# Varying a nanobody against a sigma-70-like protein

The surface this nanobody covers, on a sigma-70-like protein from Conexibacter, is built from helices and their neighboring loops, with aromatic and aliphatic side chains lying among charged ones.

Target sequence: MQVASEQEQVDEGEERVASLVERGLFASALEFYGAAGAAIDCGGSEKPALRLDLDALQAVRAAMGALERRIAIAWGAGLSYERIASITRLELELVELIVRRQRAEPAR

Starting nanobody: QLQLVESGGGLVQAGGSMRLSCAASGTFSAMFMSWHRQAPGKQRELVAKIVGPDTGYDDSVKGRFTISRDNTKNTVYLQMNSLKVEDTAVYYCAALTYDYGIDEYWGQGTQVTVSS

Computed backbone of the complex, before any changes:
């Protein structure tokens, strides 16, 4: 690691924090997409085409819960709706809805 | 109650093209959308899916069918080119939504008939 100016060291620290938050967010999004894709695929040749498996649906709900927490962490860490949508590959409007539901606080 | 409505089906000659649409009645945040089909006497099968920015297709339609989504209208499309008689089926749209406790919704289907 090279010695950097105080501004560069602050910028690197902020980049490290954002990277850790962003990686956790990305990983949770991947888990959610995996669960959702598997649930949609349950209509394939080996499964009934017309309805989700209850276990698959429960896995989607659990993965979405984890993703919602990561989105709230990212928002609290200062990531914009646009950045969160970019990382998660979710629609902007859905990110906004999630943040509002997770961050609806009685205080203030 | 939330409903998905397919449209655009009908009769078309083999080699022709057709575009199906699936629109939601009401507002909702659909997370994933897909097209399925059921030919007479067969089980319903996945045709195409759109999951975030990613798309997937059954091998029998790759290169001929394209799924796309208009987020501003909560509408998904299936562009079907180079149609074959084997593509004859009732086509169903499905969505996995966030707004109502993460559940799936299915349309009533639209008939596509490909004549030789």
């Amino acid at each position: 690691m090279q010695v950097a100016s105080e501004q560069e060291q602050v910028d690197e620290g902020e980049e490290r924090v954002a990277s850790l938050v962003e990686r956790g967010l990305f990983a949770s999004a991947l888990e959610f997409y995996g669960a959702a894709g598997a649930a949609i695929d349950c209509g394939g040749s080996e499964k009934p085409a017309l309805r989700l498996d209850l276990d698959a649906l429960q896995a989607v709900r659990a993965a979405m819960g984890a993703l919602e927490r990561r989105i709230a962490i990212a928002w609290g860490a200062g990531l914009s709706y646009e950045r969160i949508a970019s990382i998660t590959r979710l629609e902007l409007e859905l990110v906004e809805l999630i943040v509002r539901r997770q961050r609806a606080e009685p205080a203030r | 109650q939330l409903q998905l409505v397919e449209s655009g089906g009908g009769l078309v000659q083999a080699g022709g093209s057709m575009r199906l649409s699936c629109a939601a009645s009401g507002t909702f945040s659909a997370m994933f959308m897909s097209w399925h089909r059921q030919a007479p006497g067969k089980q319903r099968e996945l045709v195409a899916k759109i999951v975030g920015p990613d798309t997937g297709y059954d091998d029998s339609v790759k290169g001929r069918f394209t799924i796309s989504r208009d987020n501003t209208k909560n509408t998904v499309y299936l562009q079907m080119n180079s149609l074959k008689v084997e593509d004859t089926a009732v086509y169903y749209c499905a969505a996995l939504t966030y707004d109502y406790g993460i559940d799936e919704y299915w349309g009533q289907g639209t008939q596509v008939t490909v004549s030789s």

All structures and changes in binding here come from prediction, not experiment. Each variant is compared with the template, the best design so far. Mutations are always in the binder, whose binding loops are CDR1, CDR2 and CDR3. Numbering runs sequentially along each chain and follows no antibody scheme.

## L to I at position 96

Q: What happens when L96 in CDR3 becomes its isomer, isoleucine?

A: The mutation is predicted to weaken binding, and the template stays. L96 rests against target A36, whereas the variant cannot be placed reliably on the target. Isoleucine branches closer to the backbone, which may fit poorly here.

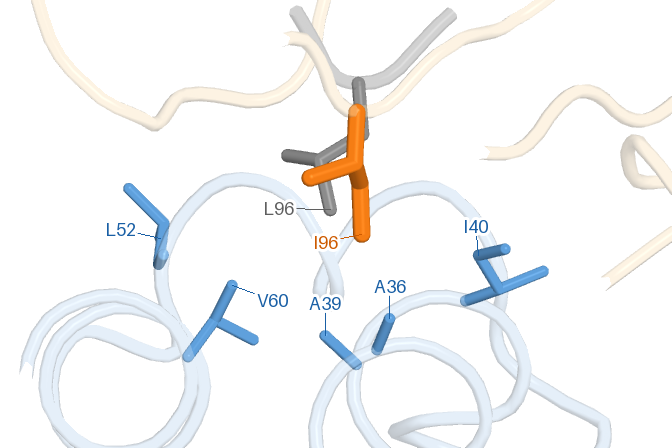
L to I at position 96, with the old side chain gray, the new one orange, and target A36, I40 and V60 among the blue residues. Throughout, dashed lines are the polar contacts of just the one model drawn; the text goes by what most predictions agree on, which may be fewer bonds.

## M to V at position 31

Q: How does a shorter valine compare with M31 in CDR1?

A: The two are level by the score, so methionine stays. Both touch target F32. Next door, the binder's own F32 trades target F32 and Y33 for G37, with no evident net cost.

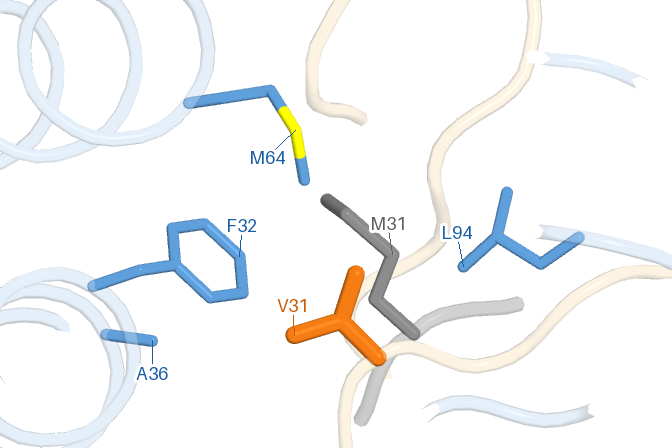
M to V at position 31, near target F32, A36, M64 and L94.

## V to G at position 51 and D to F at position 54

Q: What if CDR2 takes glycine at 51 and phenylalanine at 54?

A: This variant is superior by the score and becomes the template. G51 keeps little of valine's contact with target Y33, but F54 now lies against that ring, giving up aspartate's salt bridge to target R89. Elsewhere, binder L96 reaches target I40 and binder D99 pairs with target R101, while binder F32 leaves target F32. The new contacts may outweigh the losses, though neither mutation can be credited alone.

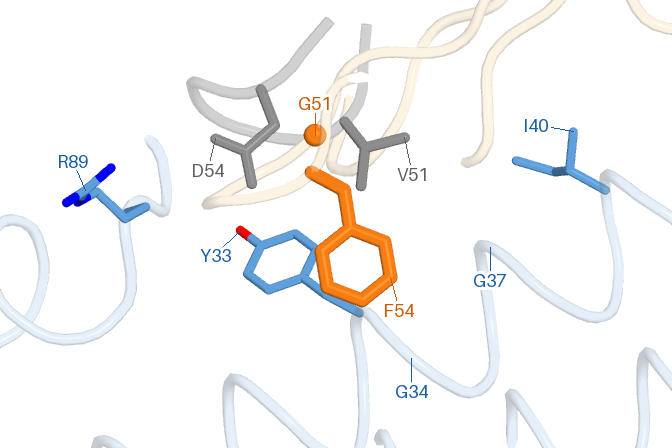
V to G at position 51 and D to F at position 54, near target Y33 and R89.

## M to F at position 31 and E to F at position 104

Q: What comes of phenylalanines at 31 in CDR1 and 104 in CDR3?

A: Predicted binding is about the same, and neither is kept. F31 meets target F32, M64, L90 and L94, as methionine does in this template. F104 touches target I40, replacing glutamate's salt bridge to target R51 and hydrogen bond to the target L52 backbone. New packing may offset the lost polar bonds.

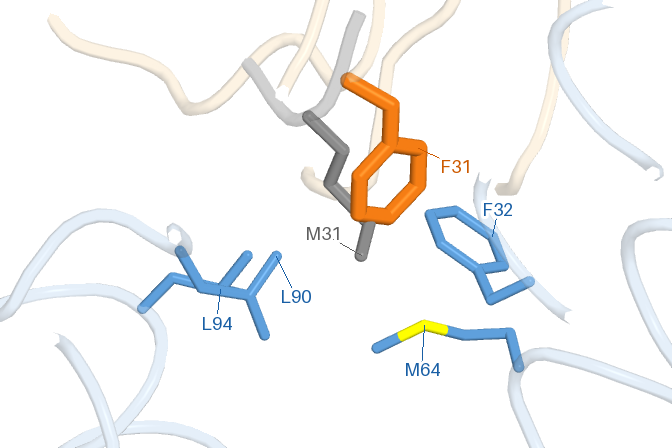
M to F at position 31, with target F32, M64, L90 and L94.

## F to W at position 32

Q: How does the larger tryptophan fare in place of binder F32?

A: It is inferior by the score and is dropped. Both rings contact target Y33, A36, G37 and I40, and binder Y98 even adds a hydrogen bond to target R101. The contacts do not explain the decline, although crowding against the helix is possible.

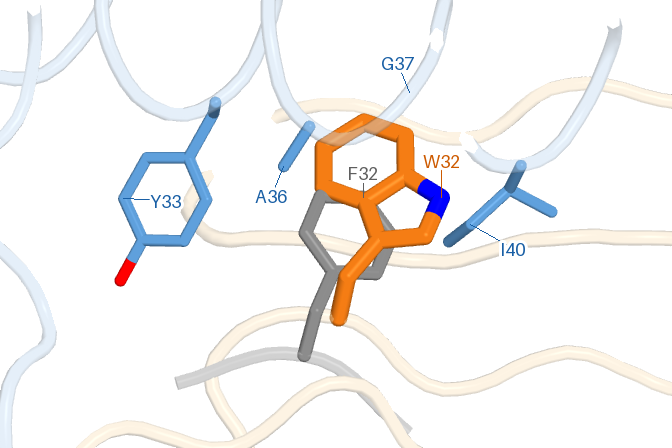
F to W at position 32, beside target Y33, A36, G37 and I40.

## Y to S at position 98 and E to S at position 104

Q: What happens with serine at both 98 and 104 in CDR3?

A: The pair is predicted to weaken binding greatly, so the template stands. Y98 lies against target M64, L94, L97 and I98 and hydrogen-bonds to target E68, while E104 engages target R51 and L52. With the serines, no dependable complex emerges. They are probably too short to replace these contacts, but their separate costs are unknown.

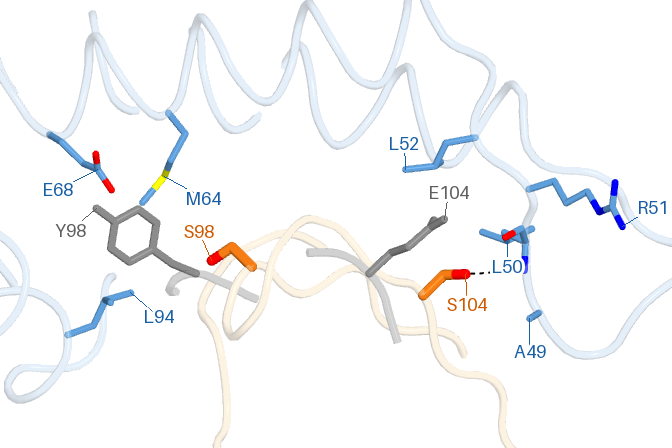
Y to S at position 98 and E to S at position 104, with target R51, L52, M64, E68 and L94.

## G to K at position 52 and E to K at position 104

Q: What do lysines do at 52 in CDR2 and 104 in CDR3?

A: Together they are predicted to strengthen binding, and both enter the template. Where G52 only grazes target Y33 and R89, K52 lies along target R89 and E91 and hydrogen-bonds to the target L90 backbone. Position 104 leaves target R51 and L52, its lysine instead touching target I40 and bonding to the backbone of target A39 and C42.

The nanobody also shifts, bringing its S34 and H36 to target I40. Lysine's long reach and ability to donate hydrogen bonds plausibly suit these backbone oxygens, though the mutations are not tested separately.

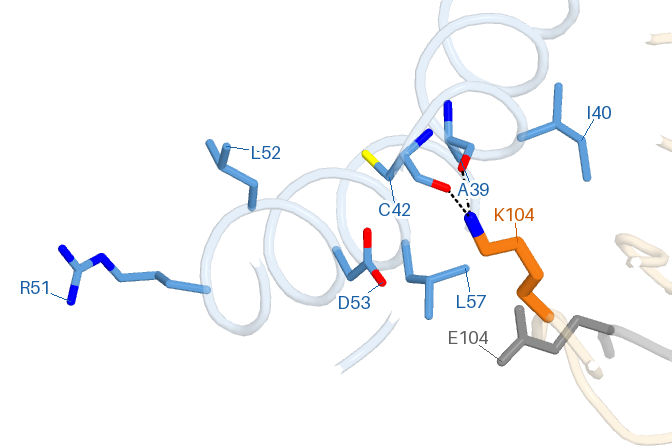
E to K at position 104, with target A39, I40, C42, R51 and L52.

## S to V at position 34

Q: What if S34 in CDR1 becomes a nonpolar valine?

A: By the score, valine is inferior, so serine remains. Either residue touches target I40, but in the variant binder K104 loses its own contact with I40. The branched side chain may disturb packing around that shared partner.

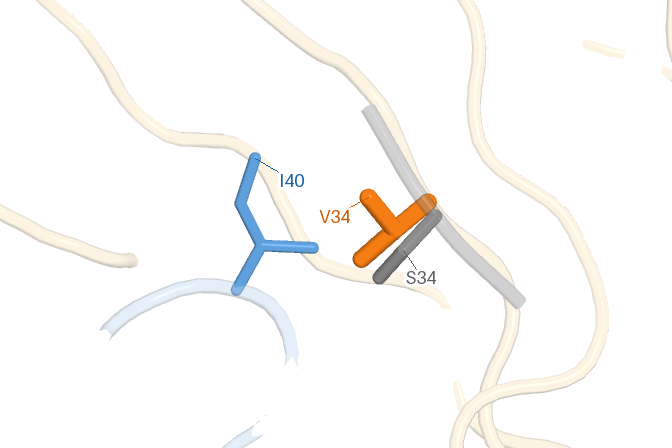
S to V at position 34, beside target I40.

## F to S at position 54 and D to E at position 103

Q: What follows from serine at 54 in CDR2 with glutamate at 103 in CDR3?

A: Predicted binding hardly moves, and the template is retained. F54 by now only brushes target Y33, and S54 has no lasting partner. D103 skims target L57 and R61, while the longer E103 forms a salt bridge with R61. Binder K52 also pairs with target E91, so added salt bridges need not mean a better design.

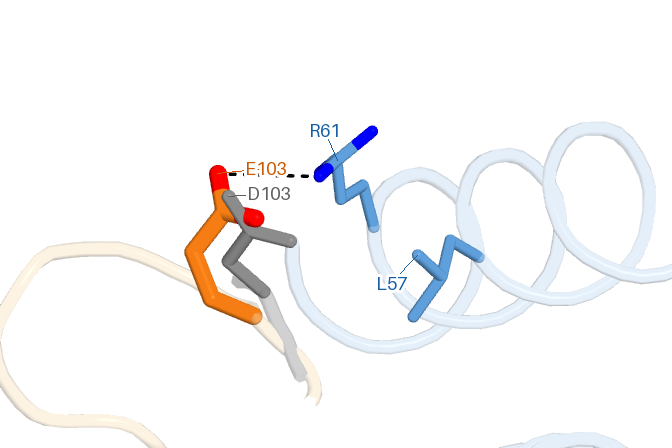
D to E at position 103, near target L57 and R61.

## P to L at position 53

Q: How does leucine compare with the rigid P53 in CDR2?

A: They are roughly tied by the score, and proline stays. Each contacts target Y33 and R89, suggesting that leucine offers this patch little extra.

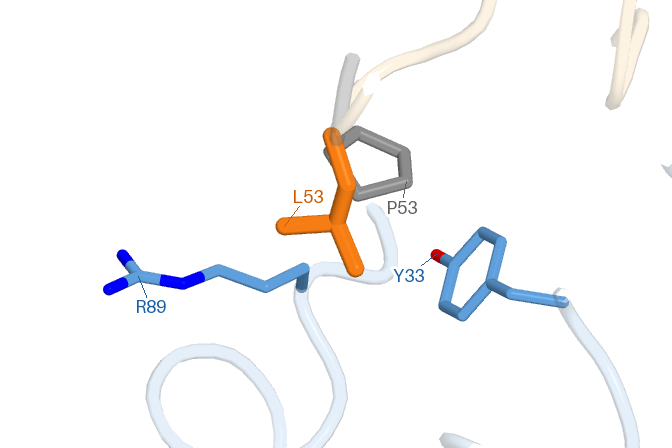
P to L at position 53, with target Y33 and R89.

## F to W at position 32 and P to F at position 53

Q: What if tryptophan at 32 is combined with phenylalanine at 53?

A: The combination is predicted to weaken binding and is set aside. W32 hydrogen-bonds to the target Y33 backbone, and F53 adds target F26 and L30 to proline's partners. However, binder Y98 loses its packing against target E68, L97 and I98. Extra bulk in these loops may come at the expense of CDR3.

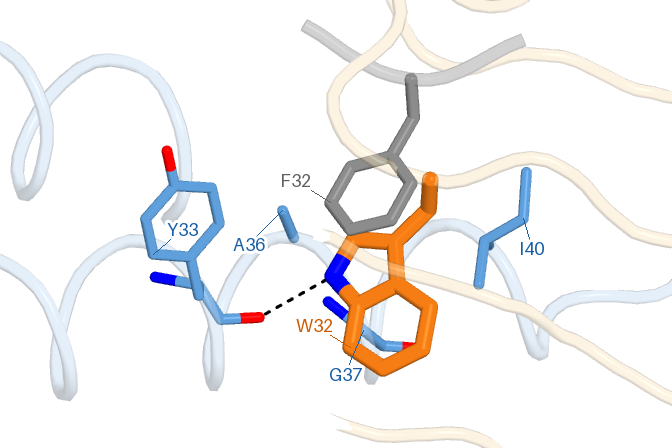
F to W at position 32, near target Y33, A36, G37 and I40.

## L to F at position 96 and Y to M at position 98

Q: How does CDR3 respond to phenylalanine at 96 and methionine at 98?

A: The variant is inferior by the score and is not kept. F96 extends beyond target A36 to A39, I40 and V60. M98 touches target F32 and M64 but lacks tyrosine's hydrogen bond to target E68 and its packing around target L94 and L97. That loss may dominate, or the ring at 96 may itself fit badly.

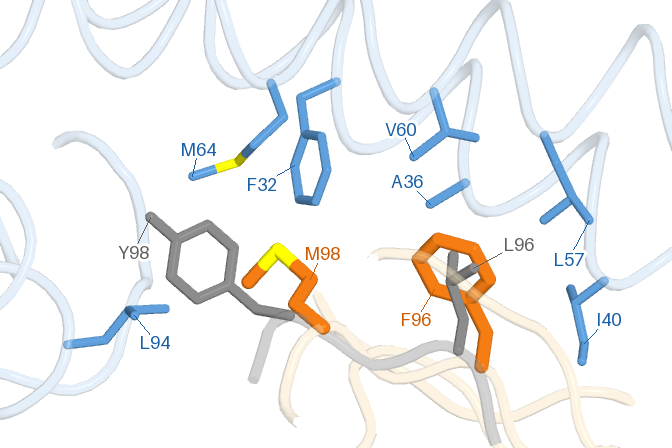
L to F at position 96 and Y to M at position 98, with target F32, A36, I40, V60 and M64.

## G to V at position 51

Q: What happens when G51 in CDR2 returns to the starting valine?

A: This is predicted to strengthen binding greatly, giving a new template. Glycine has no stable target contact, whereas valine sits against target Y33. Binder F32 regains target F32, and binder K52 forms a salt bridge with target E91 and a hydrogen bond to the target R89 backbone. Valine probably supplies useful packing and makes the loop less flexible.

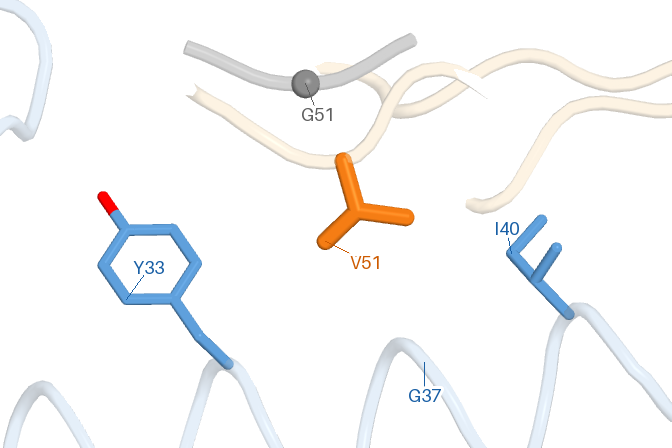
G to V at position 51, near target Y33, G37 and I40.

## Y to F at position 100 and I to D at position 102

Q: What results from phenylalanine at 100 and aspartate at 102 in CDR3?

A: The pair is far inferior by the score and is discarded. In the template, Y100 touches target L97, and I102 nestles against target V60, R61 and M64. The variant's placement is too uncertain to read contacts from. A charge in that largely nonpolar site is a plausible cause, though losing the Y100 hydroxyl could also matter.

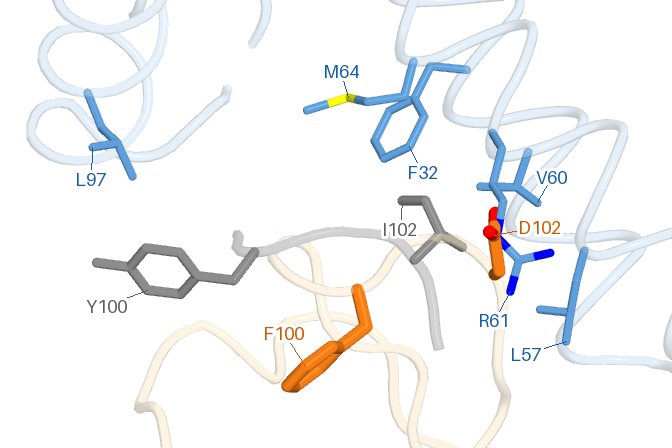
Y to F at position 100 and I to D at position 102, laid onto the template's pose near target V60, R61, M64 and L97.

## I to V at position 102

Q: What if I102 is instead shortened to valine?

A: Predicted binding is essentially unchanged, and isoleucine stays. Valine keeps the packing against target V60, R61 and M64 and the backbone hydrogen bond to R61. A slightly smaller nonpolar side chain appears sufficient.

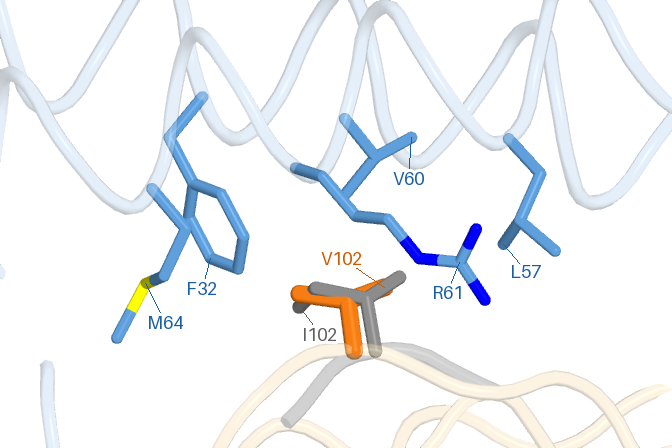
I to V at position 102, with target V60, R61 and M64.

## P to R at position 53 and T to I at position 55

Q: How does CDR2 fare with arginine at 53 and isoleucine at 55?

A: These mutations are predicted to weaken binding sharply, and neither is adopted. P53 only grazes target R89, while T55 and both replacements lack persistent target contacts. Farther away, binder Y98 loses target E91 and binder Y100 loses target L97. Local contacts do not explain so large a drop, so the effect may be indirect.

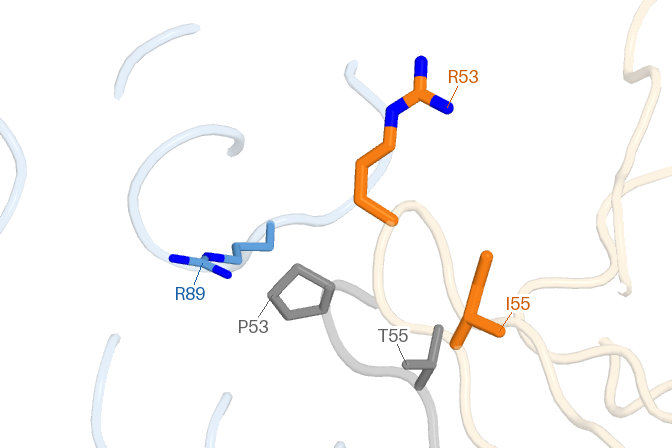
P to R at position 53 and T to I at position 55, with target R89.

## K to L at position 49 and Y to T at position 98

Q: What about leucine at 49 in CDR2 with threonine at 98 in CDR3?

A: By the score this variant is far inferior, leaving the template in place. K49 touches target I40 and forms a salt bridge with target D41. Y98 now lies against target F32, E91 and L94, hydrogen-bonding to E91. The variant yields no trustworthy bound arrangement, perhaps through loss of the charge, the ring or both.

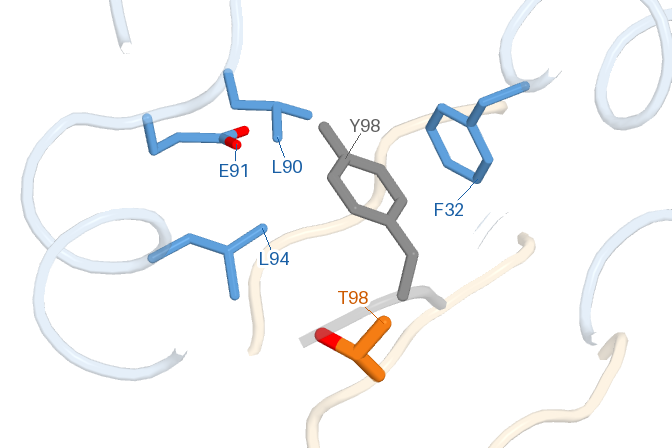
Y to T at position 98, laid onto the template's pose near target F32, L90, E91 and L94.

## The final design and what the target wants

The best design carries G to K at position 52, D to F at position 54 and E to K at position 104, with V51 restored. It is far superior to the start by the score, and its interface is predicted with confidence.

Final sequence: QLQLVESGGGLVQAGGSMRLSCAASGTFSAMFMSWHRQAPGKQRELVAKIVKPFTGYDDSVKGRFTISRDNTKNTVYLQMNSLKVEDTAVYYCAALTYDYGIDKYWGQGTQVTVSS

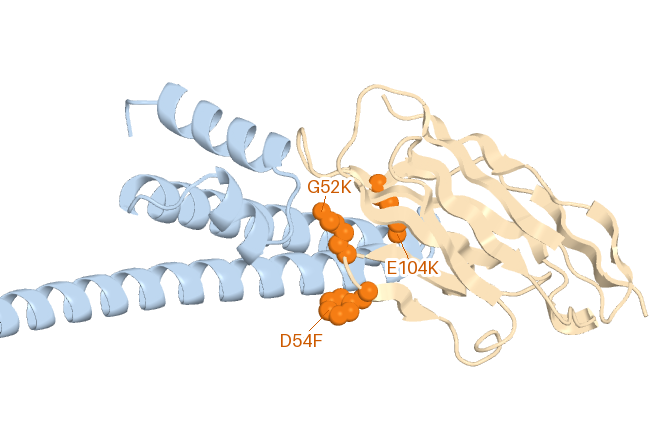
The whole final complex, with the target pale blue, the binder pale orange and side chains that differ from the start as orange spheres.

The predictions favor a nonpolar center of well-matched shapes. Binder F32 covers target F32, Y33 and A36, binder V51 meets target Y33, and binder L96 and the small S34 meet target I40. In CDR3, they favor tyrosine at 98, against target F32, E91 and L94, and isoleucine or valine at 102, against target V60, R61 and M64.

Around that center, they favor lysines. Binder K49, K52 and K104 pair with target D41, E91 and D53 respectively, and K52 and K104 also bond to the target backbone, although no lysine is tested alone. The case for phenylalanine at 54 is less clear.

The predictions argue against tryptophan at 32, valine at 34, glycine at 51 and isoleucine at 96. Paired mutations also caution against removing the ring at 98, placing an acid at 102, or combining arginine at 53 with isoleucine at 55.